An antibody Fv against the ATP synthase epsilon chain

The binder covers a patch of beta strands and adjoining loops on the ATP synthase epsilon chain from Eubacteriales. Hydrophobic side chains lie along these strands, with acidic ones among and around them.

Target sequence: MATFHLKIIAYDKIFYDDEAVSIVLPAVDGEIQIMANHEEYVIALKEGEVRITTPDGKMIPAVCGSGFVEVSSDNQVEVLVDTIERPEEIDVRRAREAKERVEERMRQHQSKMEYHRNAASLARAMARLKEANKYRH

Starting Fv: VH: QVQLVQSGGGVVQPGRSLKLSCLASGYNFNAKLMNWVKQRPGRGLEWIGRIIPQYGELHYNQDFKDRFTISRDKSKNTLYLQMNSLRPEDTAVYYCARQKLLTLYDWGQGTLVTVSS VL: DIQMTQSPSTLSASVGDRVTITCKASENIINRLSWYQQKPGKAPKLLIYGVSNLQTGVPSRFSGSGSGTDFTLTISSLQPDDFATYYCGQDSFRSSTFGQGTKVEVK

All structures and shifts in binding here are computed predictions, and none has been checked by measurement. Binder residues carry VH or VL, for the heavy or light variable domain, while unprefixed residues belong to the target. Numbering is sequential along each chain. Each variant is built on and compared with the reference, the best design so far.

Problem: Real talk, is VH Lys100Tyr bad news for binding?

Solution: Yes, predicted binding suffers badly, so the starting design remains the reference. The lysine only grazes Glu70. The tyrosine variant cannot be placed reliably on the target, leaving no contacts to explain the loss.

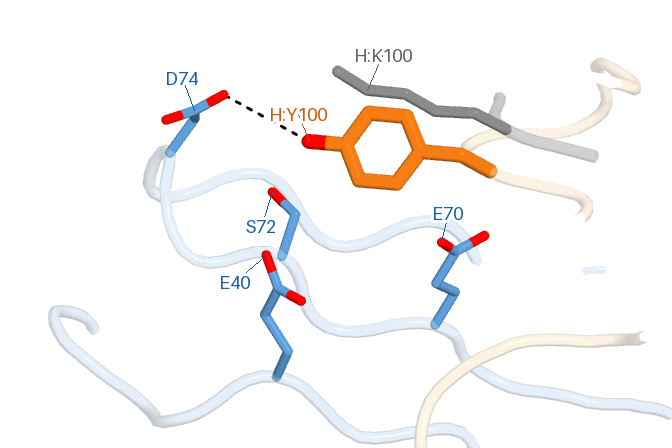
VH Lys100Tyr near Glu70 and Asp74, with the old side chain gray, the new one orange and target residues blue. Dashes in these pictures mark polar contacts in a single prediction; the text follows the consensus of the predictions, so the two can differ.

Problem: Would you keep the VL Phe93Trp variant or drop it?

Solution: Either way; modelled binding hardly shifts, and the reference stands. Both rings rest against Ser66, Gly67, Phe68, Leu80 and Asp82. Tryptophan adds a hydrogen bond to Asp82, to no evident benefit.

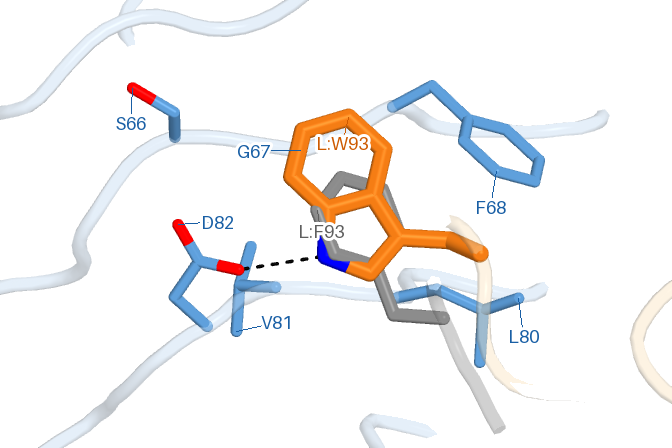
VL Phe93Trp beside Phe68, Leu80 and Asp82.

Problem: What's the binding verdict on VH Gln54Lys + VL Phe93Val?

Solution: Favorable: predicted binding is stronger, and both changes enter the reference. VH position 54 just brushes Val42 before and after. The valine gives up Ser66 and Phe68, keeps Gly67, Leu80 and Asp82, and reaches Val81. Meanwhile VH Leu102 picks up Phe68 and VH Ile52 gains Ala44, though VH Leu101 leaves Glu78. A smaller side chain may let the loops settle differently, but neither change is tested alone.

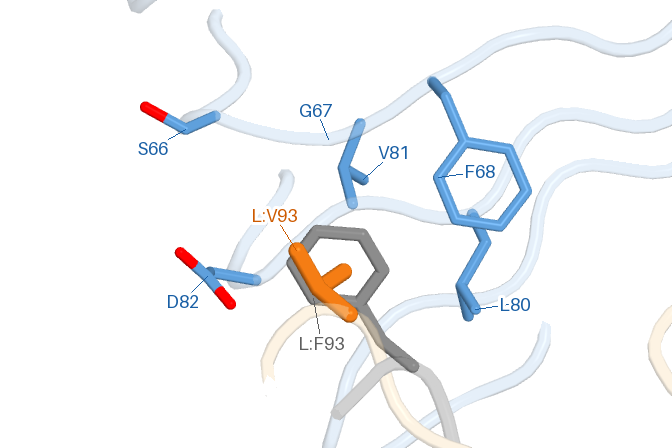
VL Phe93Val beside Gly67, Phe68, Leu80 and Val81.

Problem: Does VH Lys100Arg affect how the binder binds the target?

Solution: It doesn't appear to in the prediction, so lysine stays. Arginine preserves the positive charge near Glu70 and extends toward Asp74, but only skims either. Given the tyrosine result, charge may matter here more than close contact.

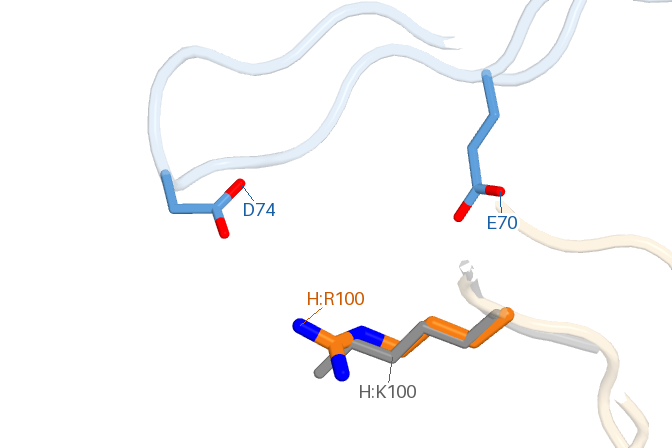
VH Lys100Arg near Glu70 and Asp74.

Problem: Is VL Ile30Asn + VL Val93Phe a gain, a loss or neutral for binding?

Solution: A predicted loss, and neither change is kept. Asparagine holds Lys13 and Ile14 but loses the isoleucine's contact with Asp12, while phenylalanine resumes its earlier contacts. Tyr11 also parts from VL Ile2 and VL Glu27, so a looser hold on that loop may contribute.

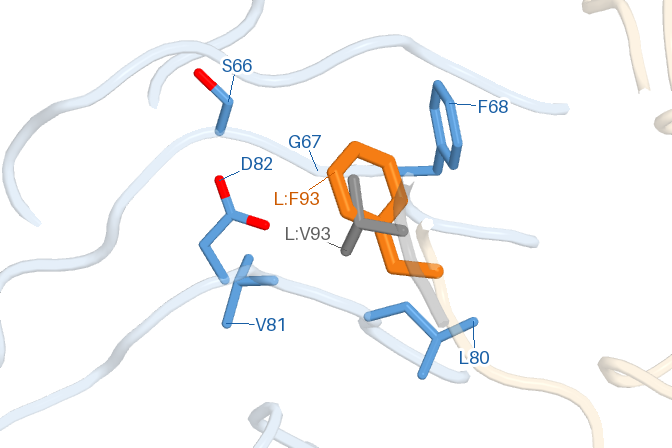
VL Val93Phe beside Ser66, Phe68 and Leu80.

Problem: Is VH Leu102Ile likely to make the binder stickier toward the target?

Solution: Yes, it is predicted to be stickier and becomes the reference. Leucine touches Ile9, Phe68 and Leu80, whereas isoleucine retains only Leu80. However, VH Asn30 gains a backbone hydrogen bond with Val42, VH Tyr55 bonds to Asp29, and VH Ile52 meets Ile43. Branching closer to the backbone may allow a better fit elsewhere.

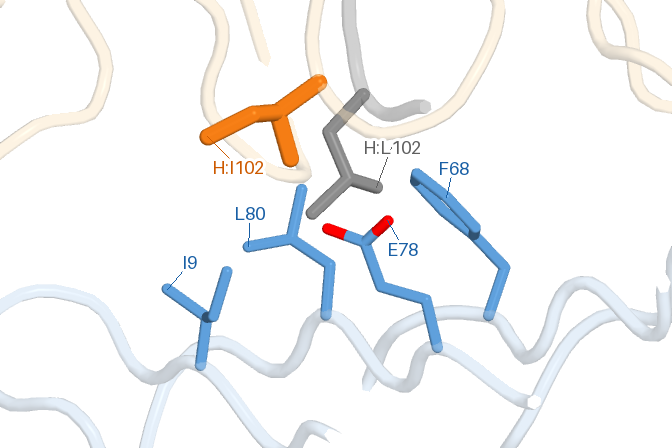
VH Leu102Ile near Ile9, Phe68 and Leu80.

Problem: Frankly, is VH Leu101Phe bad news for binding?

Solution: No, good news: computed binding rises, and the change joins the reference. Leucine leans on Glu78 and bonds to Glu70 through its backbone. Phenylalanine keeps both and also reaches Ile9, Phe68, Val79 and Leu80, so its broad ring probably buries more of the hydrophobic strands. Elsewhere, VL Arg32 gains a hydrogen bond to the Ala10 backbone, and VH Ile52 releases Ile43.

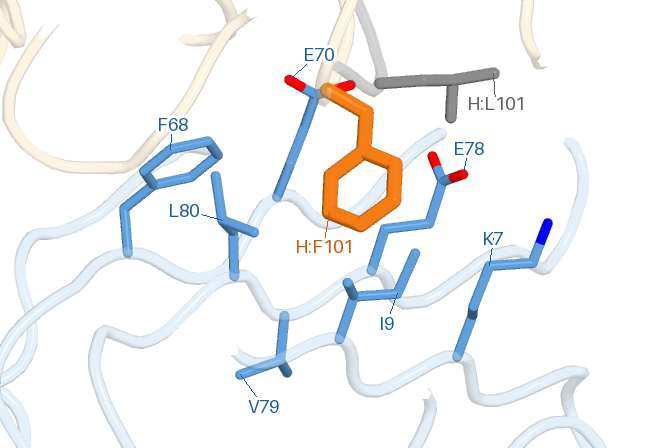
VH Leu101Phe among Ile9, Phe68, Glu78 and Leu80.

Problem: Would you keep VH Glu57Tyr + VL Arg94Asn or drop it?

Solution: Drop it; predicted binding suffers. Tyrosine lies against Ala44 as glutamate does, but asparagine loses the arginine's salt bridge to Asp82 and finds no lasting partner. The missing charge pair is the likelier cause, though it is not isolated.

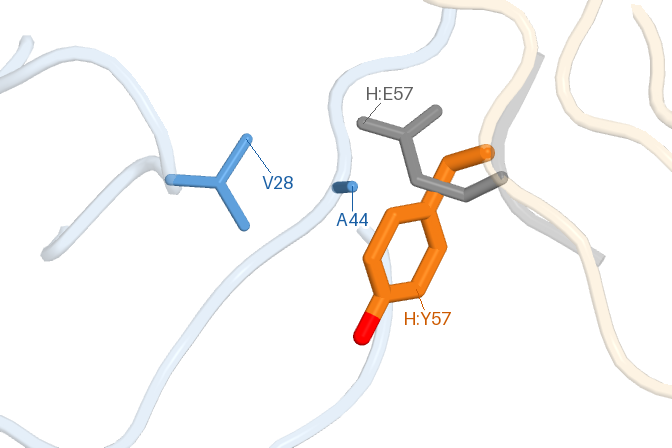
VH Glu57Tyr near Val28 and Ala44.

Problem: What's the verdict on VL Glu27Gln + VL Ile30Val?

Solution: Indifferent: modelled binding is much the same, and the reference stays. Glutamine loses the glutamate's hydrogen bond and packing with Tyr11, while valine, still branched and hydrophobic, preserves contact with Asp12, Lys13 and Ile14. A new hydrogen bond from VL Asn28 to the Asp12 backbone may offset the lost one.

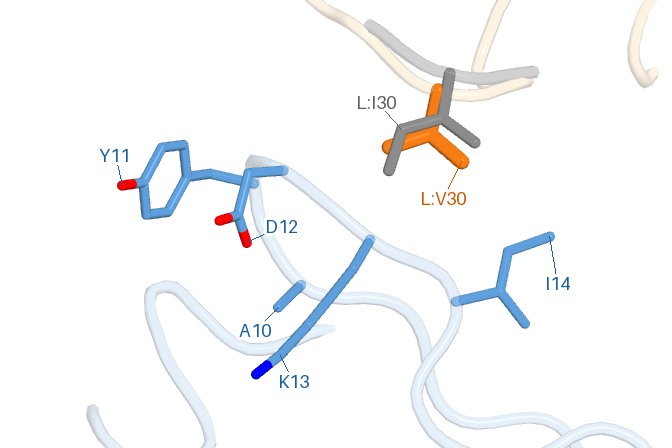
VL Ile30Val beside Asp12, Lys13 and Ile14.

Problem: Can you tell whether VL Ile30Asn + VL Val93Leu affects binding?

Solution: It seems to: predicted binding weakens, and the pair is discarded. Asparagine trades packing against Asp12 and Ile14 for hydrogen bonds to the backbone of Ala10 and Lys13, as VL Arg32 loses its own bond to Ala10. Leucine gains Phe68 but leaves Leu80, Val81 and Asp82. Lost packing at either site could be responsible.

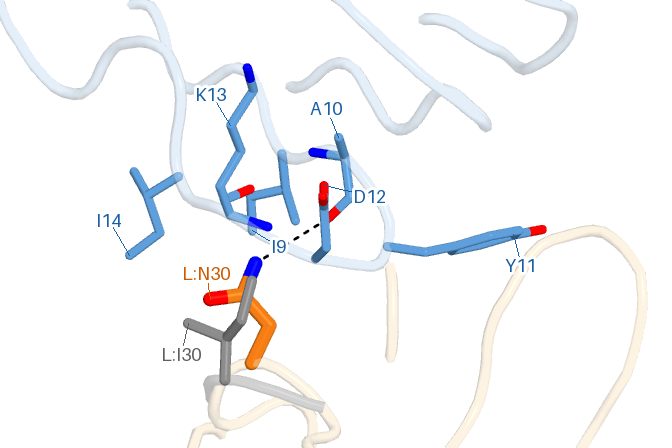
VL Ile30Asn beside Ala10, Lys13 and Ile14.

Problem: How would you label VH Ala31Ile + VL Arg94Ser: gain, loss or neutral?

Solution: A large predicted loss, so the reference holds. Serine cannot maintain the salt bridge to Asp82. Isoleucine adds Tyr41 to the alanine's contact with Glu40, but VH Lys32 stops packing against Glu70, and VH Ile52 leaves Val42 and Ala44. Both lost charge and added bulk may hurt.

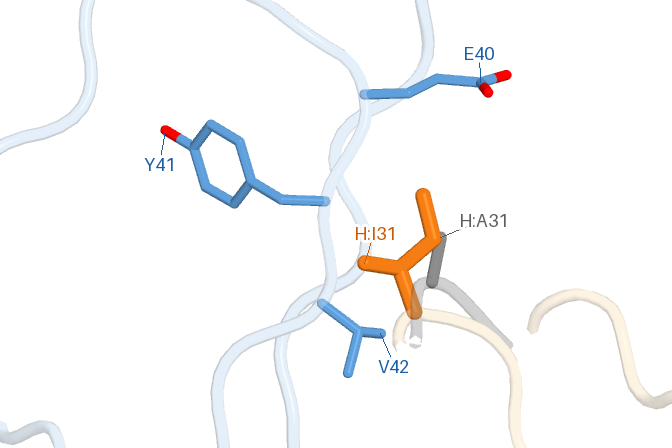
VH Ala31Ile near Glu40, Tyr41 and Val42, with the old binder laid onto the new pose.

Problem: Is VH Glu57Asp + VH Phe101Ser likely to make the binder stickier?

Solution: No, it is predicted to be far less sticky and is set aside. Aspartate still touches Ala44. Serine keeps the backbone bond to Glu70 and hydrogen-bonds to Glu78, but all the ring's packing disappears, and VH Tyr55 loses Asp29. Uncovering the hydrophobic strands is the probable cost, although the aspartate may share the blame.

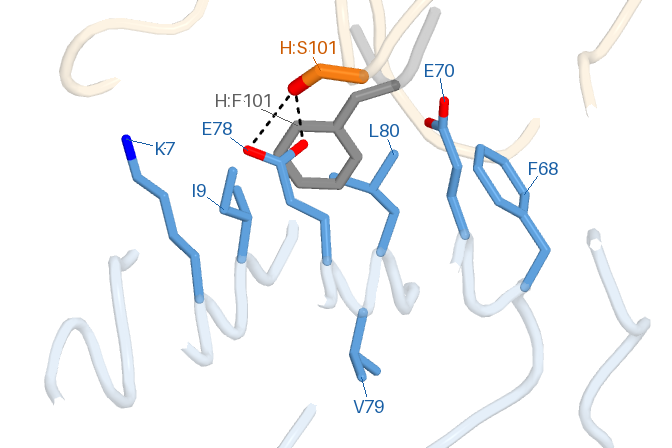
VH Phe101Ser among Ile9, Phe68, Glu78 and Leu80.

Problem: Real talk, is VH Ala31Trp bad news?

Solution: Yes, computed binding falls sharply, and alanine stays. Tryptophan contacts Tyr41 and Val42 instead of Glu40. VH Leu33 and VH Ile52 both lose Val42, and VH Lys32 loses its packing with Glu70, suggesting that the big ring pries its neighbors off the target.

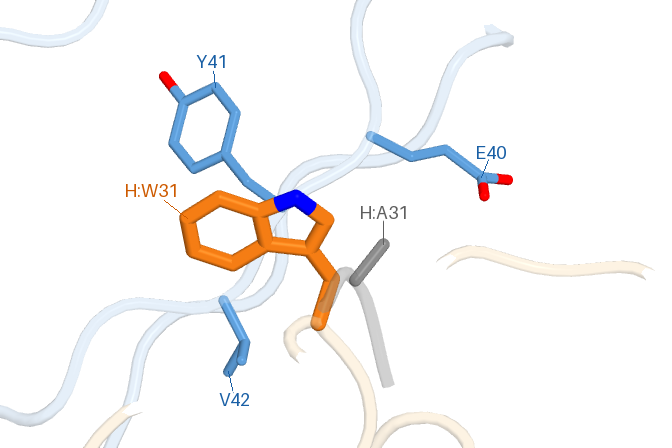
VH Ala31Trp beside Glu40, Tyr41 and Val42.

Problem: Would you keep or drop VH Tyr55Asn + VL Ile30Lys?

Solution: Drop it; expected binding is much weaker. Asparagine forfeits the tyrosine's hydrogen bond to Asp29 and its packing with Asp29 and Ile43, merely skimming Val28 and Ala44. Lysine loses Ile14 and places a positive charge beside Lys13. Either change could do the damage.

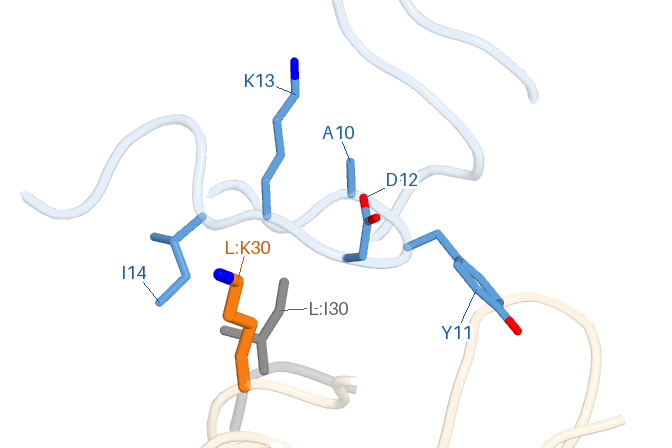
VL Ile30Lys beside Asp12, Lys13 and Ile14.

Problem: What's the binding verdict on VL Arg32Asn?

Solution: Unfavorable: predicted binding is weaker, so arginine remains. It lies along Ile9 and Tyr11 and hydrogen-bonds to the backbone of Ala10 and Tyr11. Asparagine, presumably too short to reach, makes no stable contact.

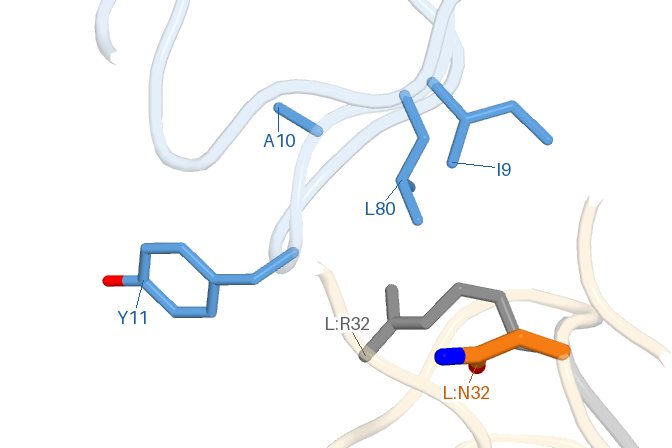
VL Arg32Asn near Ile9, Ala10 and Tyr11.

Problem: Does VH Leu33Phe affect binding?

Solution: It seems to: modelled binding weakens, and leucine is retained. Both side chains touch Val42 and Phe68, but with phenylalanine VH Ile52 loses Ala44 and VH Tyr55 loses Asp29. The ring gains no new partner and may displace the neighboring loop.

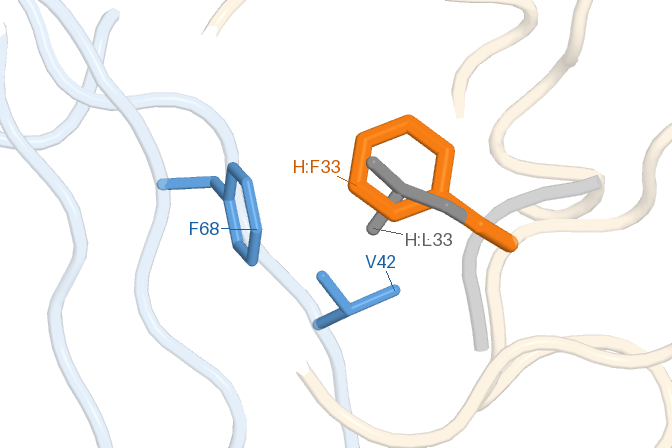
VH Leu33Phe beside Val42 and Phe68.

Problem: Is VH Ala31Phe a gain, a loss or neutral?

Solution: A large predicted loss, leaving the reference as it is. The ring swaps Glu40 for Tyr41 and, like tryptophan, costs its neighbors their packing with Val42 and Glu70. A new salt bridge from VH Lys32 to Glu40 does not make up the difference. Crowding would fit every larger residue tried here.

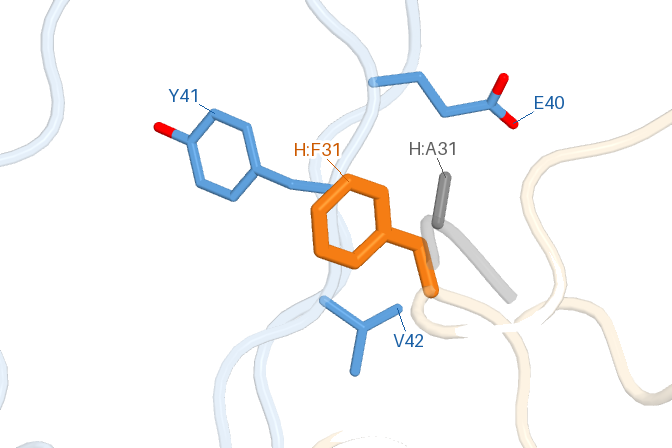
VH Ala31Phe beside Glu40, Tyr41 and Val42.

The best design overall carries VH Gln54Lys + VH Leu101Phe + VH Leu102Ile + VL Phe93Val. It is predicted to bind far better than the start, and its interface is modelled with confidence.

Final Fv: VH: QVQLVQSGGGVVQPGRSLKLSCLASGYNFNAKLMNWVKQRPGRGLEWIGRIIPKYGELHYNQDFKDRFTISRDKSKNTLYLQMNSLRPEDTAVYYCARQKFITLYDWGQGTLVTVSS VL: DIQMTQSPSTLSASVGDRVTITCKASENIINRLSWYQQKPGKAPKLLIYGVSNLQTGVPSRFSGSGSGTDFTLTISSLQPDDFATYYCGQDSVRSSTFGQGTKVEVK

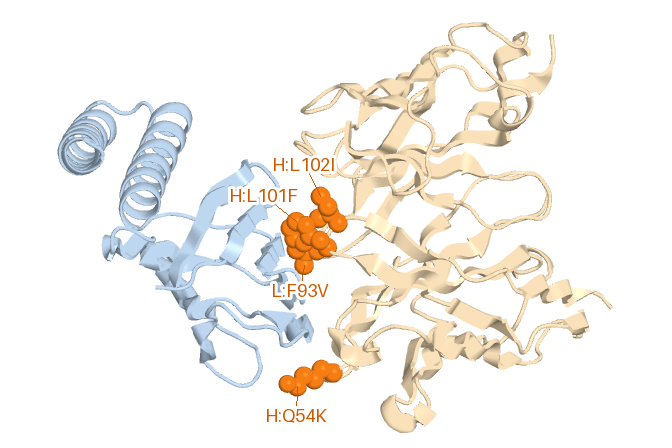
The final complex, with the target pale blue, the binder pale orange and side chains that differ from the start as orange spheres.

The predictions favor hydrophobic cover over Ile9, Phe68 and Leu80, supplied by an aromatic ring at VH 101 with isoleucine beside it at VH 102. They also favor a long arginine at VL 32 to reach the backbone of Ala10 and Tyr11, and a positive side chain at VH 100. Paired changes point, less firmly, to a compact valine at VL 93, isoleucine or valine at VL 30, arginine at VL 94 for Asp82, and tyrosine at VH 55 for Asp29.

Near Val42, the predictions favor modest size, with alanine at VH 31 and leucine at VH 33. They argue against adding bulk at those positions, and against trading hydrophobic packing for short polar side chains, even ones that bring new hydrogen bonds.